# Mutational analysis of a nanobody designed against a tick prefoldin subunit

The target was probable prefoldin subunit 6 from Ixodidae.

Target sequence: MEALRKTLMQEVEKYKALQKDFQKAYSLRHKLDTQLNENTVVKEELDLLGPDAGVYKLIGPVLVKQDHEEARENVDKRLEYISTELKRHDSLLGELEKKQDAQRDIIRKLEQQIQQSKTK

Starting nanobody (VHH), numbered sequentially along the chain: DVQLVESGGGLVQAGGSLRVSCAASGRYLSKFAMGWFRQAPGKEREFVAAIQSGGGGTYYADSVKGRFTISRDSAKNTVYLQMNSLKPEDTAVYYCAAVYYVSGRSAYNEDYYNYWGQGTQVTVSS

The two are predicted to dock like this:
Amino acid sequence: MEALRKTLMQEVEKYKALQKDFQKAYSLRHKLDTQLNENTVVKEELDLLGPDAGVYKLIGPVLVKQDHEEARENVDKRLEYISTELKRHDSLLGELEKKQDAQRDIIRKLEQQIQQSKTK
Amino acid sequence: DVQLVESGGGLVQAGGSLRVSCAASGRYLSKFAMGWFRQAPGKEREFVAAIQSGGGGTYYADSVKGRFTISRDSAKNTVYLQMNSLKPEDTAVYYCAAVYYVSGRSAYNEDYYNYWGQGTQVTVSS
């Protein structure tokens, strides 16, 4: 009886840790999604300028004309990086959901064992 | 997770038309770039077409330009590939794929896509 209750409490603590890990990963994913949206707007603005429009970058107090294709390429690379990170976080969230489900099953079985011990 | 299900495949005669669909389950499909790839028997899977998230640009393999059109239904989480002037060499299993962003370089590369459907068979008879 006491050994089963101690084991149950240990498994509950593991479940709480998984929930905390999920919340942390979800928060980081939200930040990446915000960055994706922000940089997508930048890309759309660059695409609207057309091939002949000037693109400038501020370096200190001086505006420096940028290669239009290089500016687009840099934003594309940034967006591709964010997309890769979102994929990584989606995989992590999925893994954590599976671990949480498995941990709930362990806890349910232990609760059943404790209940059966009380009736017998 | 995001799940993609293709449909609309079948048998059609050369010169005919067919529309295949990809339905997504999930909350954020409108933020995905979507691609169509195909694999003929004994060949490697190849790029067909892609559409950027939201309402951005489209990309096509040279072999399908002018014949195929990729589109998106914002009211349904569905992406379409309209295939016109079909040829026997278009016979393949057509796969839908999703990723958060593509560029002119990454749209063609299947390794950049996160999620894949199971495929739908398209057969073009002569």

All structures and outcomes were computed rather than measured, with each effect judged by comparing predicted interfaces.

## 1. Tyr115Trp

The first design replaced Tyr115, a residue in the nanobody's CDR3 loop that hydrogen-bonded to target Asp90, with tryptophan. It scored below the starting design, which remained the current lead. The variant could not be placed reliably on the target, so its contacts were unknown. Losing the tyrosine hydroxyl or having to fit a larger ring may have been responsible.

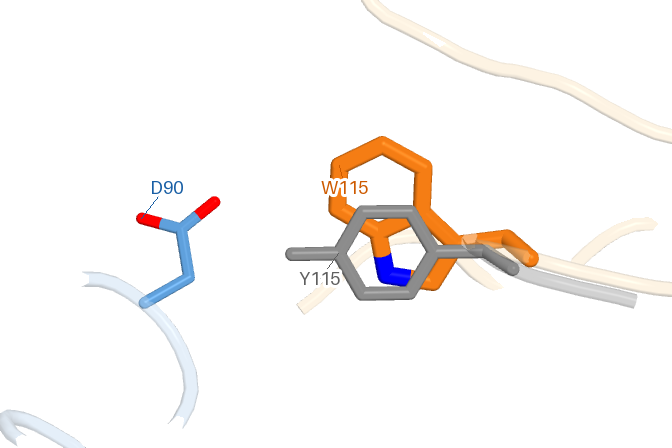
Tyr115Trp beside target Asp90, with the old side chain in gray, the new one in orange and target residues in blue. These views use one predicted model apiece and draw its polar contacts as dashes; the discussion ignores those that don't recur across predictions.

## 2. Asn114Ser

Asn114Ser shortened a CDR3 side chain that rested against target Lys87. Predicted affinity rose, and this design became the current lead. Serine still lay against Lys87, while binder Tyr101 lost a hydrogen bond to target Lys43. These contacts did not explain the gain, although a smaller residue may have fitted more easily beside the lysine.

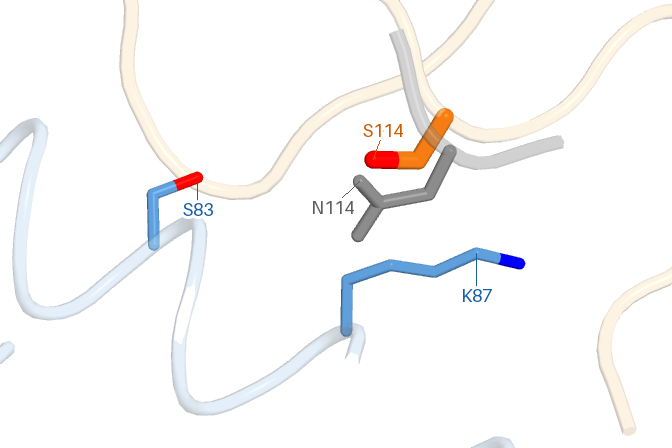
Asn114Ser with target Ser83 and Lys87.

## 3. Ser103Arg and Tyr112His

Ser103Arg and Tyr112His altered two CDR3 residues near target Glu80. Ser103 had hydrogen-bonded to it and leaned on target Asp76, while Tyr112 had packed against Glu80 and bonded to its backbone. The design was predicted to bind much more weakly and was discarded.

Arg103 formed salt bridges with target Glu73 and Glu80, but His112 only grazed Glu80. Contacts in CDR1 also rearranged, with binder Arg27 leaving target Glu97 for Asp90, close to the like charge of target Arg29. The new salt bridges apparently did not offset these changes, though neither mutation could be blamed alone.

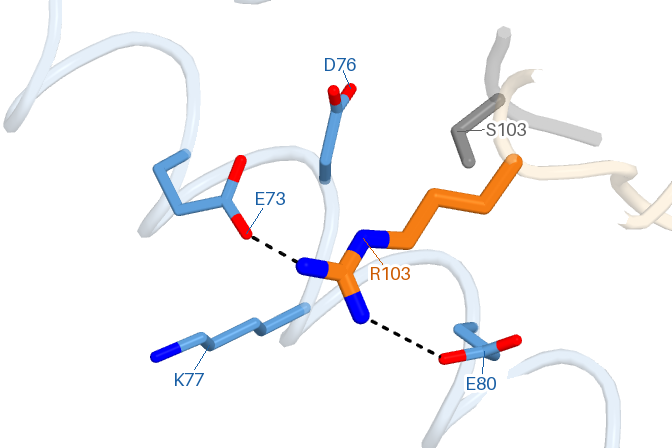
Ser103Arg among target Glu73, Asp76, Lys77 and Glu80.

## 4. Leu29Pro and Val99Ile

Leu29Pro changed a CDR1 residue with no persistent target contact, and Val99Ile a CDR3 residue that only brushed target Ser83. The modelled interaction got stronger, and both mutations were carried forward.

Neither new residue made more contact than its predecessor, but the nanobody shifted on the target. Binder Tyr101 regained its bond to target Lys43, and both it and Ser103 settled against target Glu80. Binder Arg27 and Tyr28 meanwhile left target Glu97 and Tyr26. The benefit was probably indirect, perhaps arising from loop shape, and could not be assigned to either mutation.

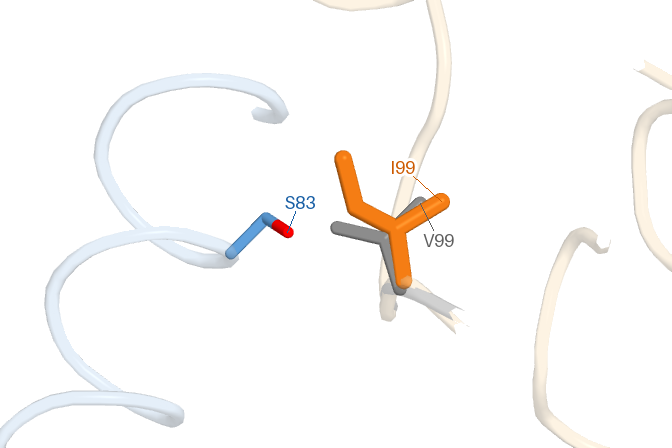
Val99Ile next to target Ser83.

## 5. Ser103Thr and Tyr112Lys

In the current lead, binder Ser103 packed against and hydrogen-bonded to target Glu80, while Tyr112 made only glancing contact with target Thr84 and Lys87. Ser103Thr and Tyr112Lys together were predicted to strengthen binding, and both were retained.

Thr103 kept the Glu80 contacts and also reached target Asp76, as might be expected from adding a methyl group while keeping the hydroxyl. Lys112 hydrogen-bonded to target Thr84. These gains seemingly outweighed the loss of binder Tyr100's backbone bond to target Ser83 and of Tyr101's contacts with target Lys43 and Glu80.

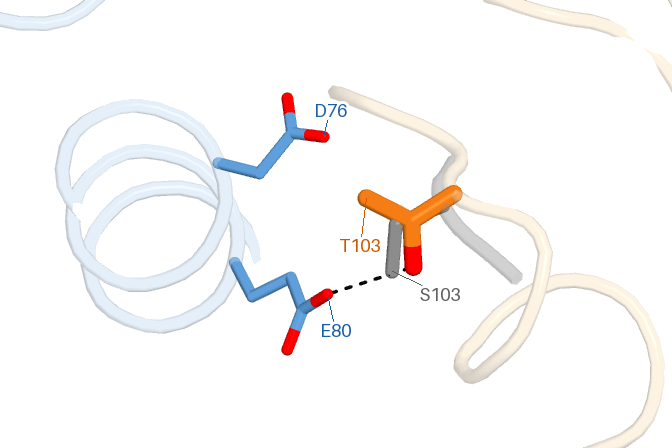
Ser103Thr with target Asp76 and Glu80.

## 6. Tyr113Arg

Tyr113Arg replaced a CDR3 residue whose backbone hydrogen-bonded to target Lys87. Predicted affinity fell sharply, so the tyrosine stayed. No dependable binding arrangement emerged. The aromatic ring may have supported the loop conformation that presented this backbone, and a positive charge near Lys87 may also have been unfavorable.

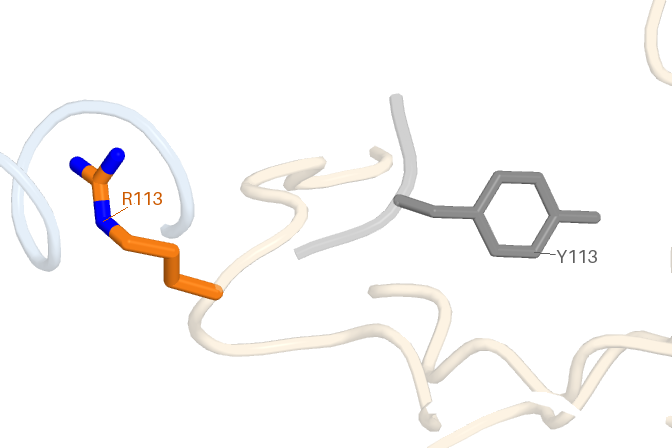
Tyr113Arg laid onto the earlier design's pose, with no target residue close enough to be drawn.

## 7. Ser114Trp

Binder Ser114, by now only lightly touching target Lys87, was mutated to tryptophan. This design scored far below the current lead and was dropped. Its position on the target was too uncertain for contacts to be assigned. Together with the earlier gain from serine, the result suggested that this site had little room for bulk.

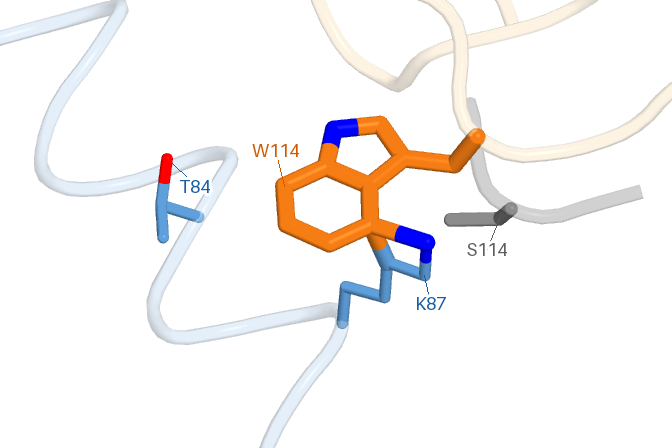
Ser114Trp near target Thr84 and Lys87.

## 8. Tyr100Asn and Asp111Arg

Tyr100Asn was combined with Asp111Arg in CDR3. Tyr100 had hydrogen-bonded to target Arg29 and Asp90 and packed against Leu36, Ser83, Leu86 and Asp90, while the backbone of Asp111 had bonded to target Lys87. The modelled interaction became much weaker, and neither mutation was kept.

Asn100 retained only the packing with Ser83 and Leu86, Arg111 scarcely reached Lys87, and binder Tyr101 lost its bond to target Asp76. Asparagine was probably too short to span the leucine patch and reach the charged residues, although the charge reversal at position 111 may have contributed.

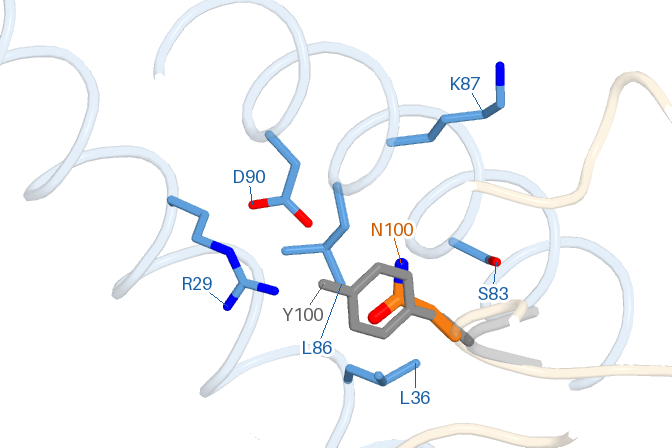
Tyr100Asn among target Arg29, Leu36, Ser83, Leu86, Lys87 and Asp90.

## 9. Asp111Phe and Ser114Ile

Asp111Phe and Ser114Ile introduced hydrophobic side chains near target Lys87, which Asp111 had engaged through its backbone and Ser114 had merely skimmed. The pair was predicted to weaken binding and was set aside. Phe111 preserved the backbone bond and Ile114 packed against Lys87, so the contacts offered no clear explanation. A preference for a small residue at position 114 would fit, but the phenylalanine could not be ruled out.

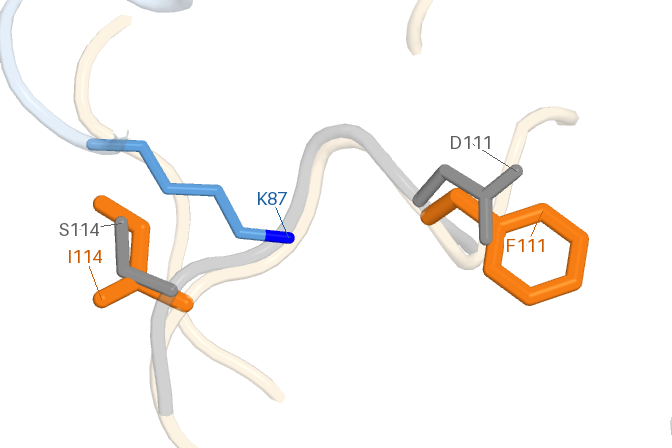
Ser114Ile and Asp111Phe around target Lys87.

## 10. Lys31Thr and Tyr101Pro

Lys31Thr altered a CDR1 residue that formed a salt bridge with target Asp33. Tyr101Pro replaced a CDR3 residue that lay against target Asp76 and Leu79, hydrogen-bonding to Asp76 and, through its backbone, to Ser83. A large fall in predicted affinity left the current lead unchanged.

The complex could not be modelled with confidence. Proline lacks both an aromatic ring and a backbone amide hydrogen and may have distorted the loop, while threonine could not form a salt bridge. Their effects were not separable.

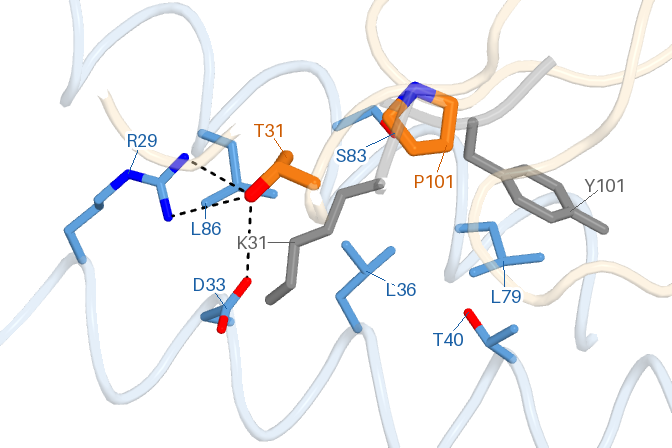
Tyr101Pro and Lys31Thr with target residues including Asp33, Leu36, Leu79 and Ser83.

## 11. Tyr101His and Lys112Thr

Tyr101His put a smaller ring at the position contacting target Asp76, Leu79 and Ser83, and Lys112Thr shortened the side chain bonded to target Thr84. The design was predicted to bind far more weakly and was not adopted.

His101 kept only the Leu79 contact, and Thr112 had no lasting partner. The nanobody moved, bringing its Arg27 and Tyr28 back to the target while losing the Lys31 salt bridge and Thr103's bond to target Glu80. The shorter side chains probably could not reach their polar partners, though either mutation might have caused the shift.

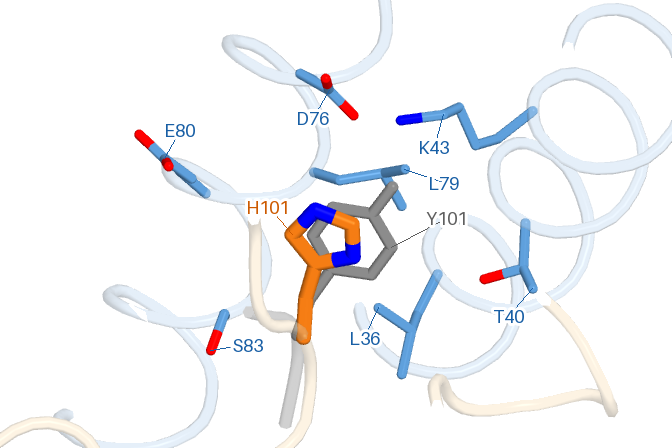
Tyr101His with target residues including Lys43, Asp76, Leu79, Glu80 and Ser83.

## 12. Tyr100Glu

Tyr100Glu changed only the binder tyrosine that covered target Leu36 and Leu86 and bonded to Arg29 and Asp90. It scored far below the current lead and was rejected. No reliable placement was found. Glutamate might in principle pair with Arg29, but it would bring a negative charge near the leucines and Asp90. As with asparagine, losing the ring was a likely cost.

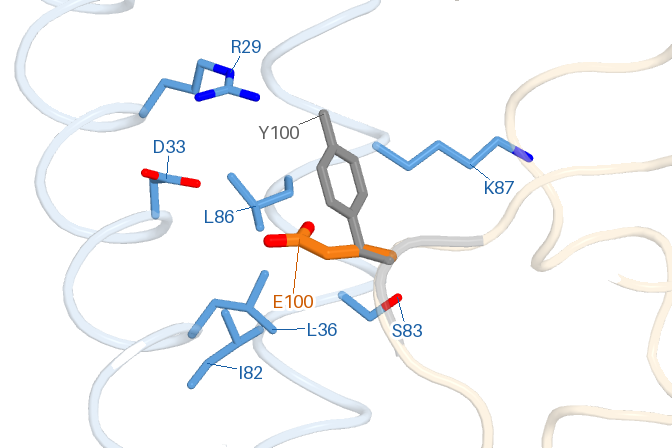
Tyr100Glu laid onto the earlier design's pose, with target residues including Arg29, Asp33, Leu36, Ser83 and Leu86.

## 13. Asp111Gln

Asp111Gln removed the charge from a binder residue whose backbone bonded to target Lys87. Predicted affinity was essentially unchanged, and aspartate was retained. Glutamine made the same bond, suggesting that the main chain mattered more here than the negative charge.

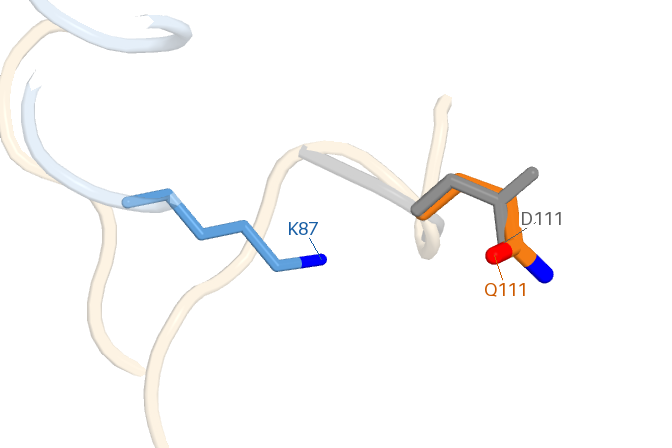
Asp111Gln beside target Lys87.

## 14. Thr103Ser and Gly104Lys

Thr103Ser reverted the CDR3 residue touching target Asp76 and Glu80, while Gly104Lys added a side chain where there had been no consistent contact. The design scored about level with the current lead and did not replace it.

Ser103 held on to Glu80 but not Asp76, and Lys104 just reached target Glu73. Binder Tyr101 and Arg105 gained packing against target Glu80 and Lys77, respectively. Either the threonine methyl group mattered little or these contacts compensated for its loss.

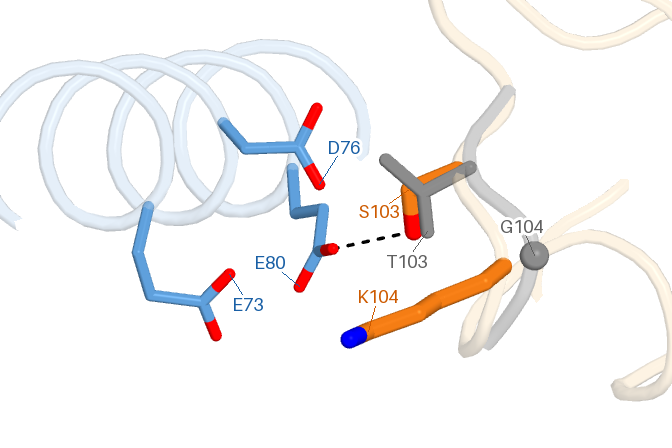
Thr103Ser and Gly104Lys with target Glu73, Asp76 and Glu80.

## 15. Arg105Trp

Arg105Trp replaced a CDR3 arginine that formed salt bridges with target Glu73 and Glu80. The modelled interaction got weaker, so arginine was kept. Tryptophan made only slight contact with Glu80, and although binder Tyr101 recovered its bond to target Lys43, a neutral ring was probably a poor substitute for a positive charge on this acidic patch.

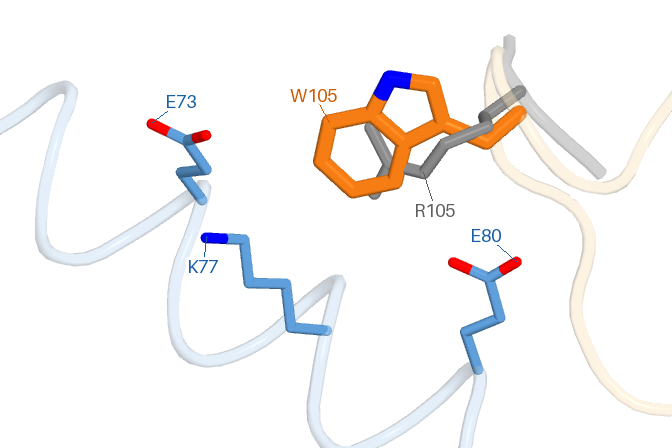
Arg105Trp with target Glu73, Lys77 and Glu80.

## The resulting design and the target's preferences

Design 5 was the best overall. It carried Leu29Pro, Val99Ile, Ser103Thr, Tyr112Lys and Asn114Ser, scored far above the starting nanobody, and had a confidently predicted interface.

Final sequence: DVQLVESGGGLVQAGGSLRVSCAASGRYPSKFAMGWFRQAPGKEREFVAAIQSGGGGTYYADSVKGRFTISRDSAKNTVYLQMNSLKPEDTAVYYCAAIYYVTGRSAYNEDKYSYWGQGTQVTVSS

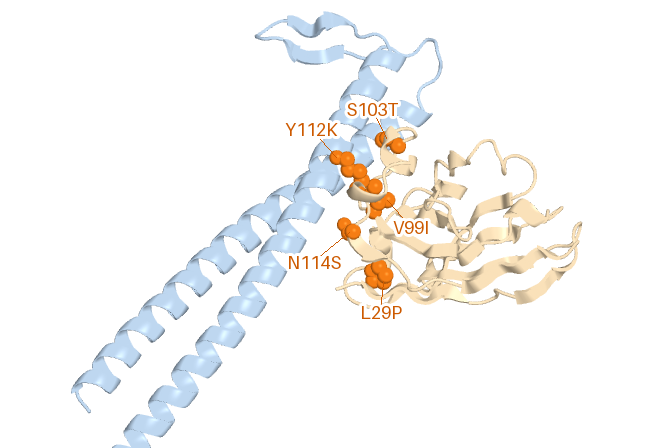
The whole final complex, with the target in pale blue, the binder in pale orange and side chains that differ from the start as orange spheres.

The predictions favored a binder that engaged the target's helices mainly through CDR3, with tyrosines at positions 100 and 101. Both combined packing with hydrogen bonding: Tyr100 covered target Leu36 and Leu86 while reaching Arg29 and Asp90, and Tyr101 covered target Leu79 while reaching Asp76. Of these two, only Tyr100 was tested alone.

Around them, the favored residues were serine or threonine at 103 for target Glu80, arginine at 105 for target Glu73 and Glu80, a small residue at 114, and tyrosines at 113 and 115. Binder Lys31 and Lys112 met target Asp33 and Thr84, but their value, like that of binder Pro29 and Ile99, was assessed only in paired mutations. Position 111 bonded through its backbone and tolerated glutamine.

The predictions argued against replacing these tyrosines, adding bulk at 114 or exchanging the charge at 105 for an aromatic ring. Extra salt bridges or packing did not by themselves ensure higher predicted affinity.